The starting design is a nanobody modelled against a DNA-binding protein from Alteromonadaceae.

Target: MSKLEKTQKERELAQRIKKDLIEQHGMLVFGKTLYQVLGFTNGDAFRQAFKRGKLPVAVFELEGKRGRYALAEDIANWLASRRMTVNVQEQRGGVP

Starting design: EVQLVESGGGLVQAGGSLRLSCVASGITIRNNLLAWYRQPPGNERDWVATIFSKTTEYADSVKGRFTVSRDNAKNTLYLQMNSLEPEDTATYYCWDLGRKIWGQGTLVTVSS

A model of the two together, with the target as the first chain:
């Protein structure tokens, strides 16, 4: 697959994931859904990563609202990018 | 511990069908991007299908014959394989994007 072809497939996948996320959750993703789509098994791990600035997308707070939020678009773009960069030689991961 | 365990592989004649399962533990599959890959004997792993929520994507070689789905209550990912061909012979793996982990694989052998 050429680099241009891979980039086009990535954009198409991102748009489909974005539409799906927005239909289910709206423009903002938060709570349990947020940490799950980012690959965390629990909220504590997510909160630690947030404190350390180790999250893969921008996560922010909103005035007058509790909790942490991310844009559905940013999550969709990240998911599509990760799908396109899978390293098939990587062994079973470091999650105990 | 996060684990993915594939099952449902076996020997089947060309034209036949199989349904593969991937049971996840330690994570909830509902909000994860999951995929099926396959590794034919002596070859590299090839992408087969992806699922995230309602969004699915298939490799051209399997479109119309394979269907990926999931059962959130059973925390299980499925791959329904119809009209199997000898070229589908491979070890099939499920993959979780969020943890970058693979299952152990399940062997599918399609005889002519």
């Amino acid at each position: 697959m050429s680099k241009l072809e891979k980039t086009q497939k990535e954009r198409e996948l991102a748009q489909r994931i974005k539409k799906d996320l927005i239909e289910q959750h709206g423009m903002l993703v938060f709570g349990k859904t947020l940490y799950q789509v980012l690959g965390f098994t629990n909220g504590d791990a997510f909160r630690q990563a947030f404190k350390r600035g180790k999250l893969p997308v921008a996560v922010f707070e909103l005035e007058g609202k509790r909790g942490r939020y991310a844009l559905a678009e940013d999550i969709a773009n990240w998911l599509a990018s990760r799908r396109m960069t899978v390293n098939v030689q990587e062994q079973r991961g470091g999650v105990p | 511990e996060v684990q993915l365990v594939e099952s449902g592989g076996g020997l089947v004649q060309a034209g036949g069908s199989l349904r593969l399962s991937c049971v996840a533990s330690g994570i909830t599959i509902r909000n994860n991007l999951l995929a099926w890959y396959r590794q034919p004997p002596g070859n590299e792993r090839d992408w087969v299908a992806t699922i995230f929520s309602k969004t699915t994507e298939y490799a051209d070689s399997v479109k119309g014959r394979f269907t990926v789905s999931r059962d959130n209550a059973k925390n299980t990912l499925y791959l329904q394989m119809n009209s199997l061909e000898p070229e589908d012979t491979a070890t099939y793996y499920c993959w979780d994007l969020g943890r970058k982990i693979w299952g152990q694989g399940t062997l599918v052998t399609v005889s002519s």

Binder F52 rests on a nonpolar patch formed by target I17, L21, V37 and L79. The CDR2 residues following it hydrogen-bond to target R16, D20 and Q24, while CDR3 lies against target L79, R82 and V86. Numbering is sequential along each chain, not an antibody scheme, and every edit is to the binder. All structures and outcomes here come from computation, not from an assay.

Problem: F52 covers the nonpolar patch, and the backbone of T56 hydrogen-bonds to target R16. Is the F52V+T56R candidate likely to gain or lose affinity?

Solution: It is predicted to lose a great deal, and it cannot be placed reliably on the target. Valine probably covers too little of the patch, and arginine may repel target R16, but neither edit is isolated.

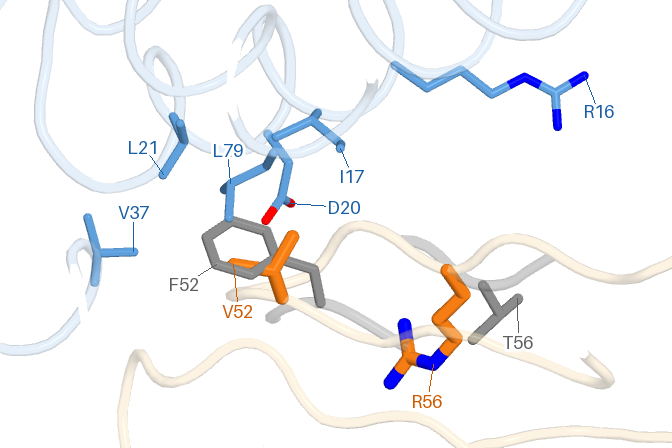
F52V+T56R near target R16, I17, L21 and V37, with old side chains gray, new ones orange and target residues blue. These views use one predicted model apiece and draw its polar contacts as dashes; the description keeps to bonds found in a majority of the models.

Problem: L97, in CDR3, touches target L79 and R82, and F52 shares the L79 contact. Is predicted binding worse or better with F52L+L97F?

Solution: Worse, with an uncertain pose. Leucine may be a poor substitute for the broad ring at 52, though the two effects cannot be separated.

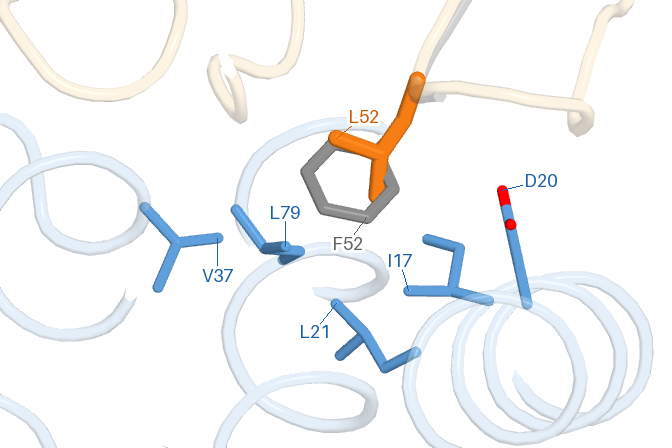
F52L beside target I17, L21, V37 and L79.

Problem: T50, in CDR2, hydrogen-bonds to target R83, near F52 on its patch. Is predicted binding preserved with T50K+F52L?

Solution: No, it is greatly reduced, and no dependable pose emerges. Besides the lost ring, a positive lysine next to target R83 is a plausible cost.

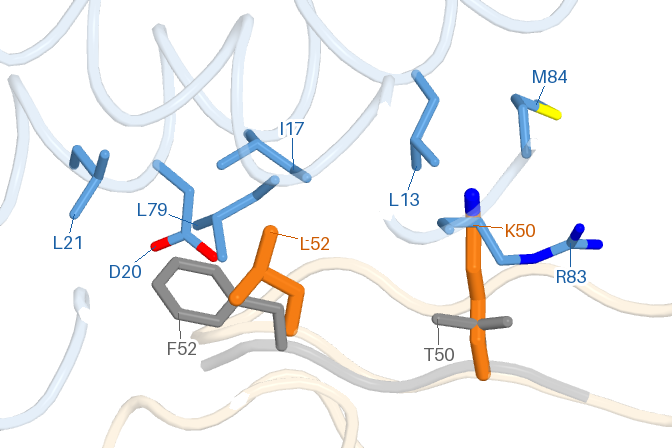
T50K+F52L laid onto the working design's pose, near target I17, L79 and R83.

Problem: R99, in CDR3, hydrogen-bonds to the backbone of target G39. Does R99N reduce predicted affinity?

Solution: No, it raises it, and R99N enters the working design. Asparagine only grazes target G39 and T41, so the contacts do not explain the gain.

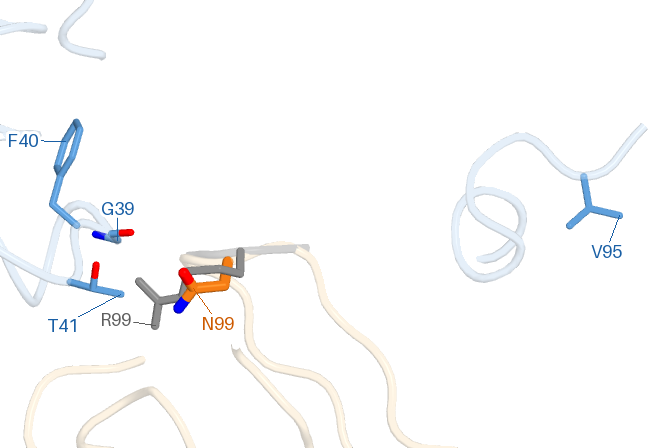
R99N beside target G39, F40 and T41.

Problem: L33, in CDR1, rests against target L79, and the T56 backbone bonds to target R16. Is L33R+T56Y likely to make the binder stickier?

Solution: No, it is predicted to be far less sticky, and its placement is unresolved. Arginine at 33 would probably bury a charge among nonpolar residues near target R83. The bulky tyrosine may also contribute.

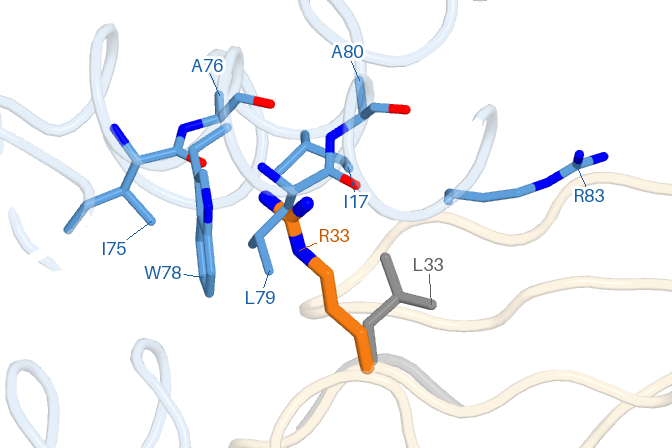
L33R laid onto the working design's pose, near target I17, L79 and R83.

Problem: T28 brushes target Q36, E57 touches target L13 and forms a salt bridge with R83, and L97 meets target L79 and R82. What is the verdict on T28L+E57S+L97K?

Solution: Unfavorable, with much weaker predicted binding and no trustworthy pose. Removing an acid and adding a lysine probably both suit the target's adjacent arginines poorly.

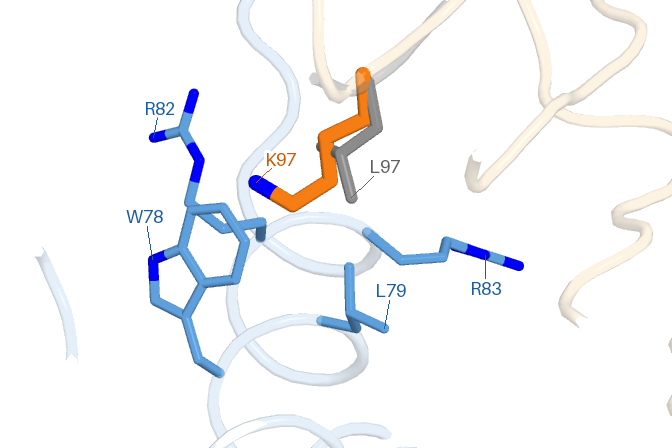
L97K laid onto the working design's pose, near target L79, R82 and R83.

Problem: F52 still contacts target I17, L21, V37 and L79. Is F52M alone likely to gain or lose affinity?

Solution: A large loss is predicted, and the pose becomes uncertain. This candidate isolates position 52. Methionine is nonpolar too, which suggests that the patch needs the shape and rigidity of the ring as well as its greasiness.

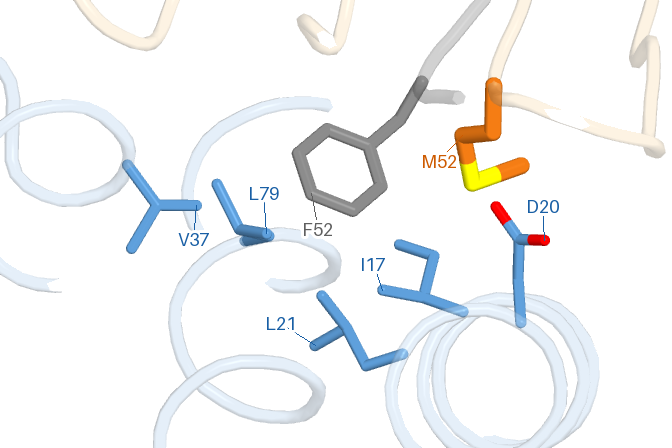
F52M beside target I17, L21, V37 and L79.

Problem: T55 hydrogen-bonds to target D20 through both side chain and backbone, and T55 and T56 each bond to target R16. Is predicted binding worse or better with T55Q+T56Q?

Solution: Far worse, without a reliable pose. Threonine holds its hydroxyl close to the backbone, and the longer glutamine probably cannot reproduce this compact network.

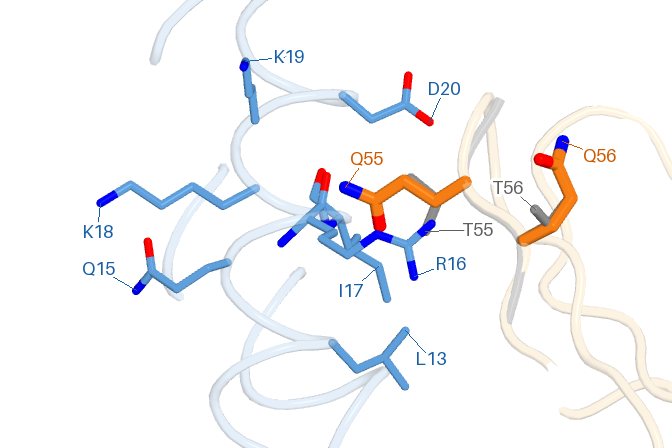
T55Q+T56Q laid onto the working design's pose, near target R16 and D20.

Problem: G26, in CDR1, skims target T41, and S53, in CDR2, hydrogen-bonds to target D20 and Q24. Is predicted binding preserved with G26S+S53R?

Solution: No, it falls sharply, and the complex is poorly defined. Arginine may be too long here despite the nearby acid, or losing glycine may strain CDR1.

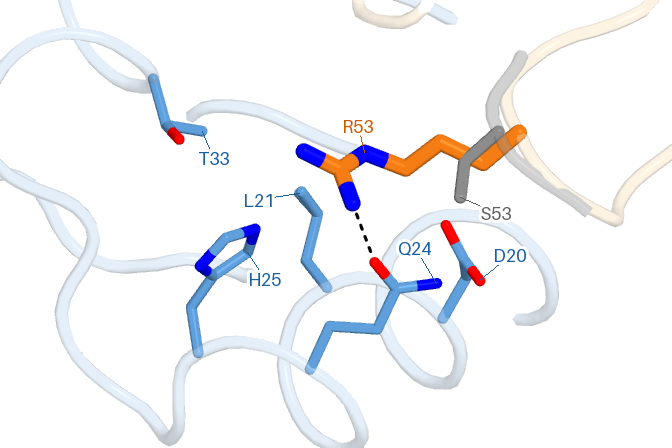
S53R beside target D20, L21 and Q24.

Problem: G26 has only a light contact with target T41, while L33 leans on target L79. Does G26S+L33H reduce predicted affinity?

Solution: Yes, greatly, leaving no clear pose. Histidine, like arginine, may be too polar for position 33. However, G26S appears in this loss and the previous one, so it could share the blame.

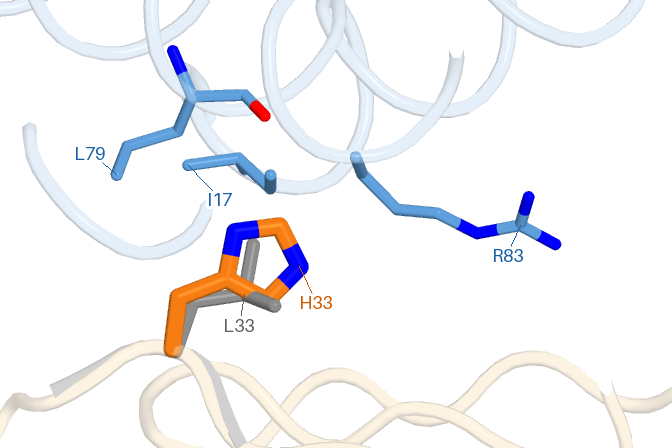
L33H laid onto the working design's pose, near target I17, L79 and R83.

Problem: F52 occupies the nonpolar patch, T55 bonds to target R16 and D20, and G98, in CDR3, just reaches target G39. Is F52D+T55S+G98I likely to make the binder stickier?

Solution: No, it is expected to be much less sticky, and it finds no settled position. A charged aspartate on the nonpolar patch is the likeliest cause, though the other edits may matter.

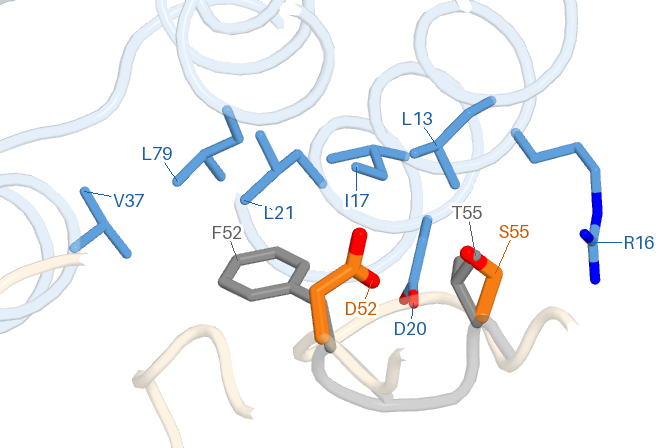
F52D+T55S laid onto the working design's pose, near target R16, I17, D20 and V37.

Problem: L33 and L97 both touch target L79, L97 also meets target R82, and G98 grazes target G39. What is the verdict on L33F+L97F+G98Q?

Solution: Favorable: predicted binding improves, and all three edits join the working design. F33 spans target L13, I17, L79 and R83, and F97 lies along target R82, R83 and V86. Q98 hydrogen-bonds to the backbone of target V37 and touches G39, W78 and L79. The backbones of F97 and Q98 both bond to target R82. Elsewhere, N99 gains a bond to the backbone of target G39, while T55 loses its bond to that of R16. Together, the larger side chains probably fill space that was left open.

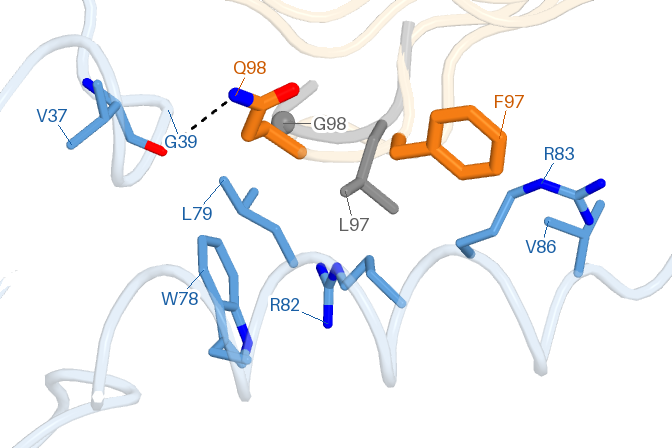
L97F+G98Q beside target V37, W78, L79, R82 and V86.

Problem: The T56 backbone bonds to target R16, and F97 now covers target R82, R83 and V86. Is T56A+F97A likely to gain or lose affinity?

Solution: It is predicted to lose heavily, with no dependable placement. Alanine can still make a backbone bond at 56, so the missing ring at 97 is the more obvious suspect.

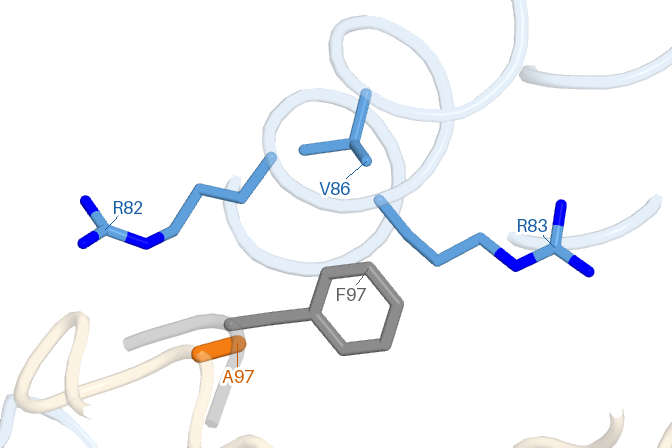
F97A beside target R82, R83 and V86.

Problem: F33 and Q98 both contact target L79 and its surroundings, and T55 bonds to target D20. Is predicted binding worse or better with F33L+T55F+Q98S?

Solution: Far worse, and the pose is uncertain. The smaller residues at 33 and 98 probably give up packing, while phenylalanine at 55 has no hydroxyl to offer target D20.

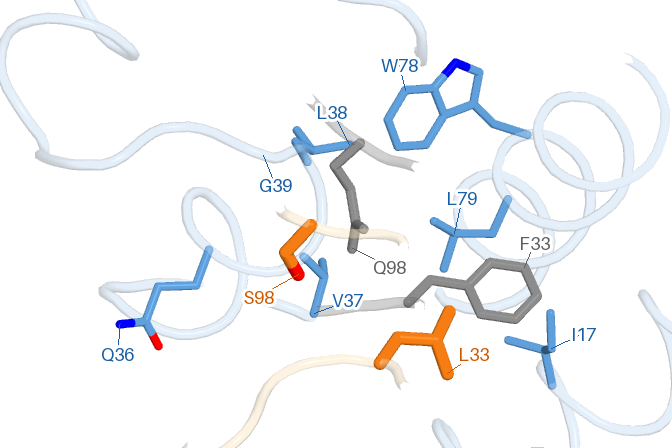
F33L+Q98S beside target I17, V37, W78 and L79.

Problem: N31, in CDR1, hydrogen-bonds to target Q36 and touches V37, while S53 bonds to target D20 and Q24. Is predicted binding preserved with N31L+S53L?

Solution: Preserved and improved, so both edits are kept. L31 rests on target T33, Q36 and V37, and L53 on target D20, L21 and Q24. Binder R30 gains a hydrogen bond to target H25, although F52 loses contact with target L21, and F97 and Q98 lose their backbone bonds to target R82. Extending nonpolar cover around the patch may be worth more than hydrogen bonds that water can also supply.

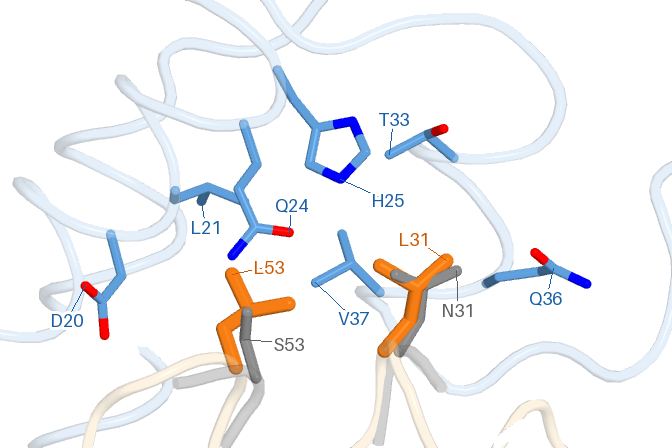
N31L+S53L beside target D20, L21, Q24, T33, Q36 and V37.

Problem: K100, in CDR3, touches target R82, bringing two positive charges close together. Does K100R reduce predicted affinity?

Solution: No, it leaves it about the same, and the working design keeps K100. Arginine makes the same contact with the same charge, which probably explains why little changes.

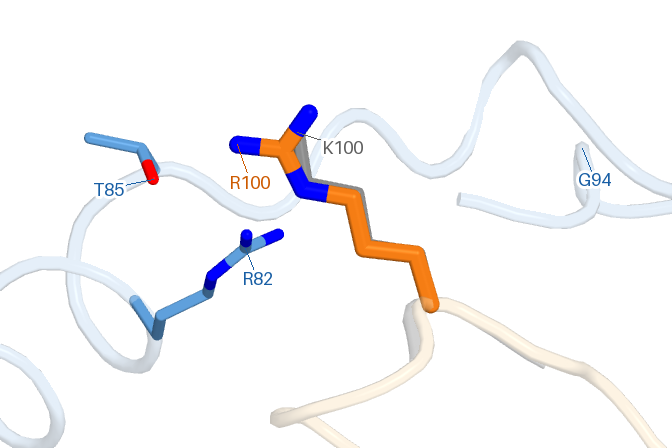
K100R beside target R82, T85 and G94.

Problem: N32, in CDR1, brushes target Q36. K54, in CDR2, bonds to target D20 through its backbone and forms a salt bridge with target E23. Is N32L+K54R likely to make the binder stickier?

Solution: Yes, it is predicted to be stickier, and both edits carry forward. R54 keeps the backbone bond and forms salt bridges with both D20 and E23, while L32 only skims target Q36 and G39. Binder I27 and Y37 gain contacts with target T41 and V86 respectively, and R30 loses its bond to target H25. Arginine's broad charged group reaching two acids is a plausible reason, though it is not tested alone.

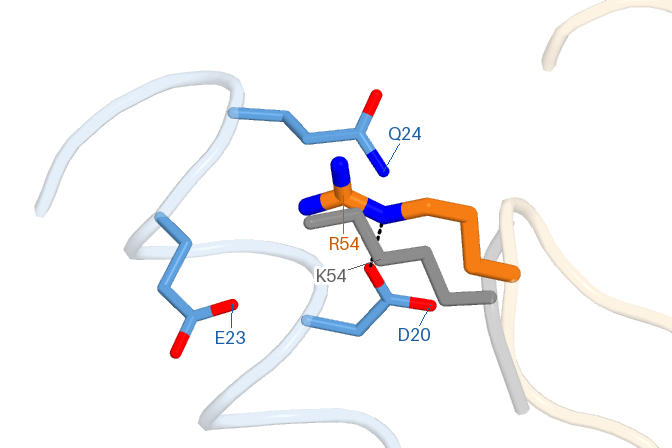
K54R beside target D20, E23 and Q24.

Problem: T50 sits against target R83, and Q98 bonds to the backbone of target V37 amid L38, G39, W78 and L79. What is the verdict on T50W+Q98F?

Solution: Unfavorable, with far weaker predicted binding and no reliable pose. The two rings may overcrowd a well-filled interface, and phenylalanine cannot make glutamine's hydrogen bond.

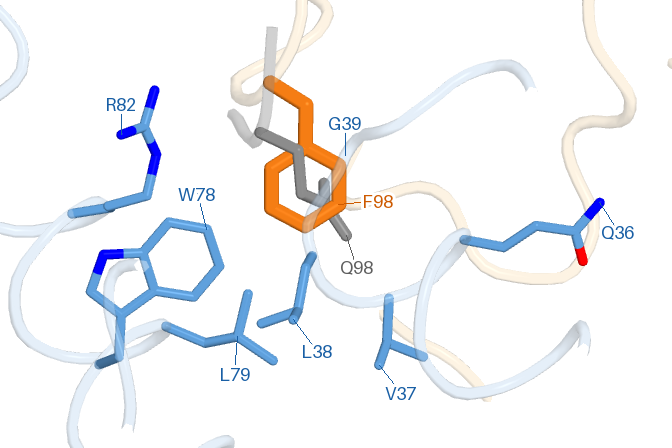
Q98F beside target V37, L38, G39, W78 and L79.

The best design overall carries N31L+N32L+L33F+S53L+K54R+L97F+G98Q+R99N. Its interface is modelled with confidence, and it is predicted to bind far better than the starting design.

Final design: EVQLVESGGGLVQAGGSLRLSCVASGITIRLLFLAWYRQPPGNERDWVATIFLRTTEYADSVKGRFTVSRDNAKNTLYLQMNSLEPEDTATYYCWDFQNKIWGQGTLVTVSS

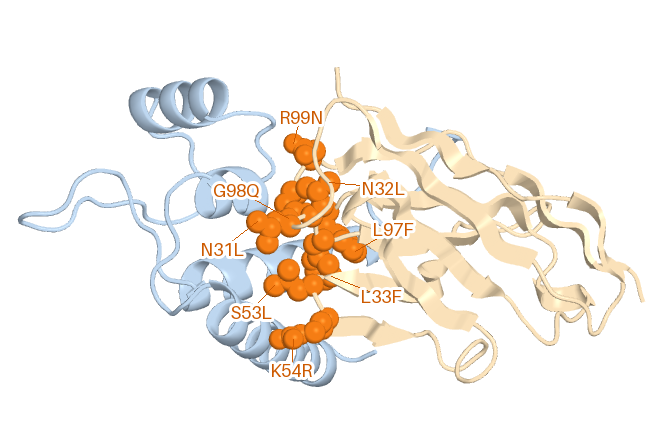
The final complex, with the target pale blue, the binder pale orange and side chains that differ from the start as orange spheres.

The predictions favor a binder that covers the target's nonpolar patch with rings. The clearest case is F52, where even methionine is costly. F33 extends that cover, and F97 lies along target R82, R83 and V86. Leucines at binder 31 and 53 suit the rim, and Q98 combines packing with a hydrogen bond to the target backbone. These gains come in groups, so each residue's share is uncertain.

Around that core, the predictions favor matched polar partners: a compact T55 for target D20, R54 for target D20 and E23, and E57 for target R83. They also prefer asparagine to arginine at binder 99, for no evident reason, while lysine and arginine serve about equally at 100. Judging mostly from combined edits, the things to avoid in the binder are charged or polar residues at 33 and 52, lysine or alanine at 97, larger side chains at 50 and 55, and added positive charge facing target R16, R82 or R83.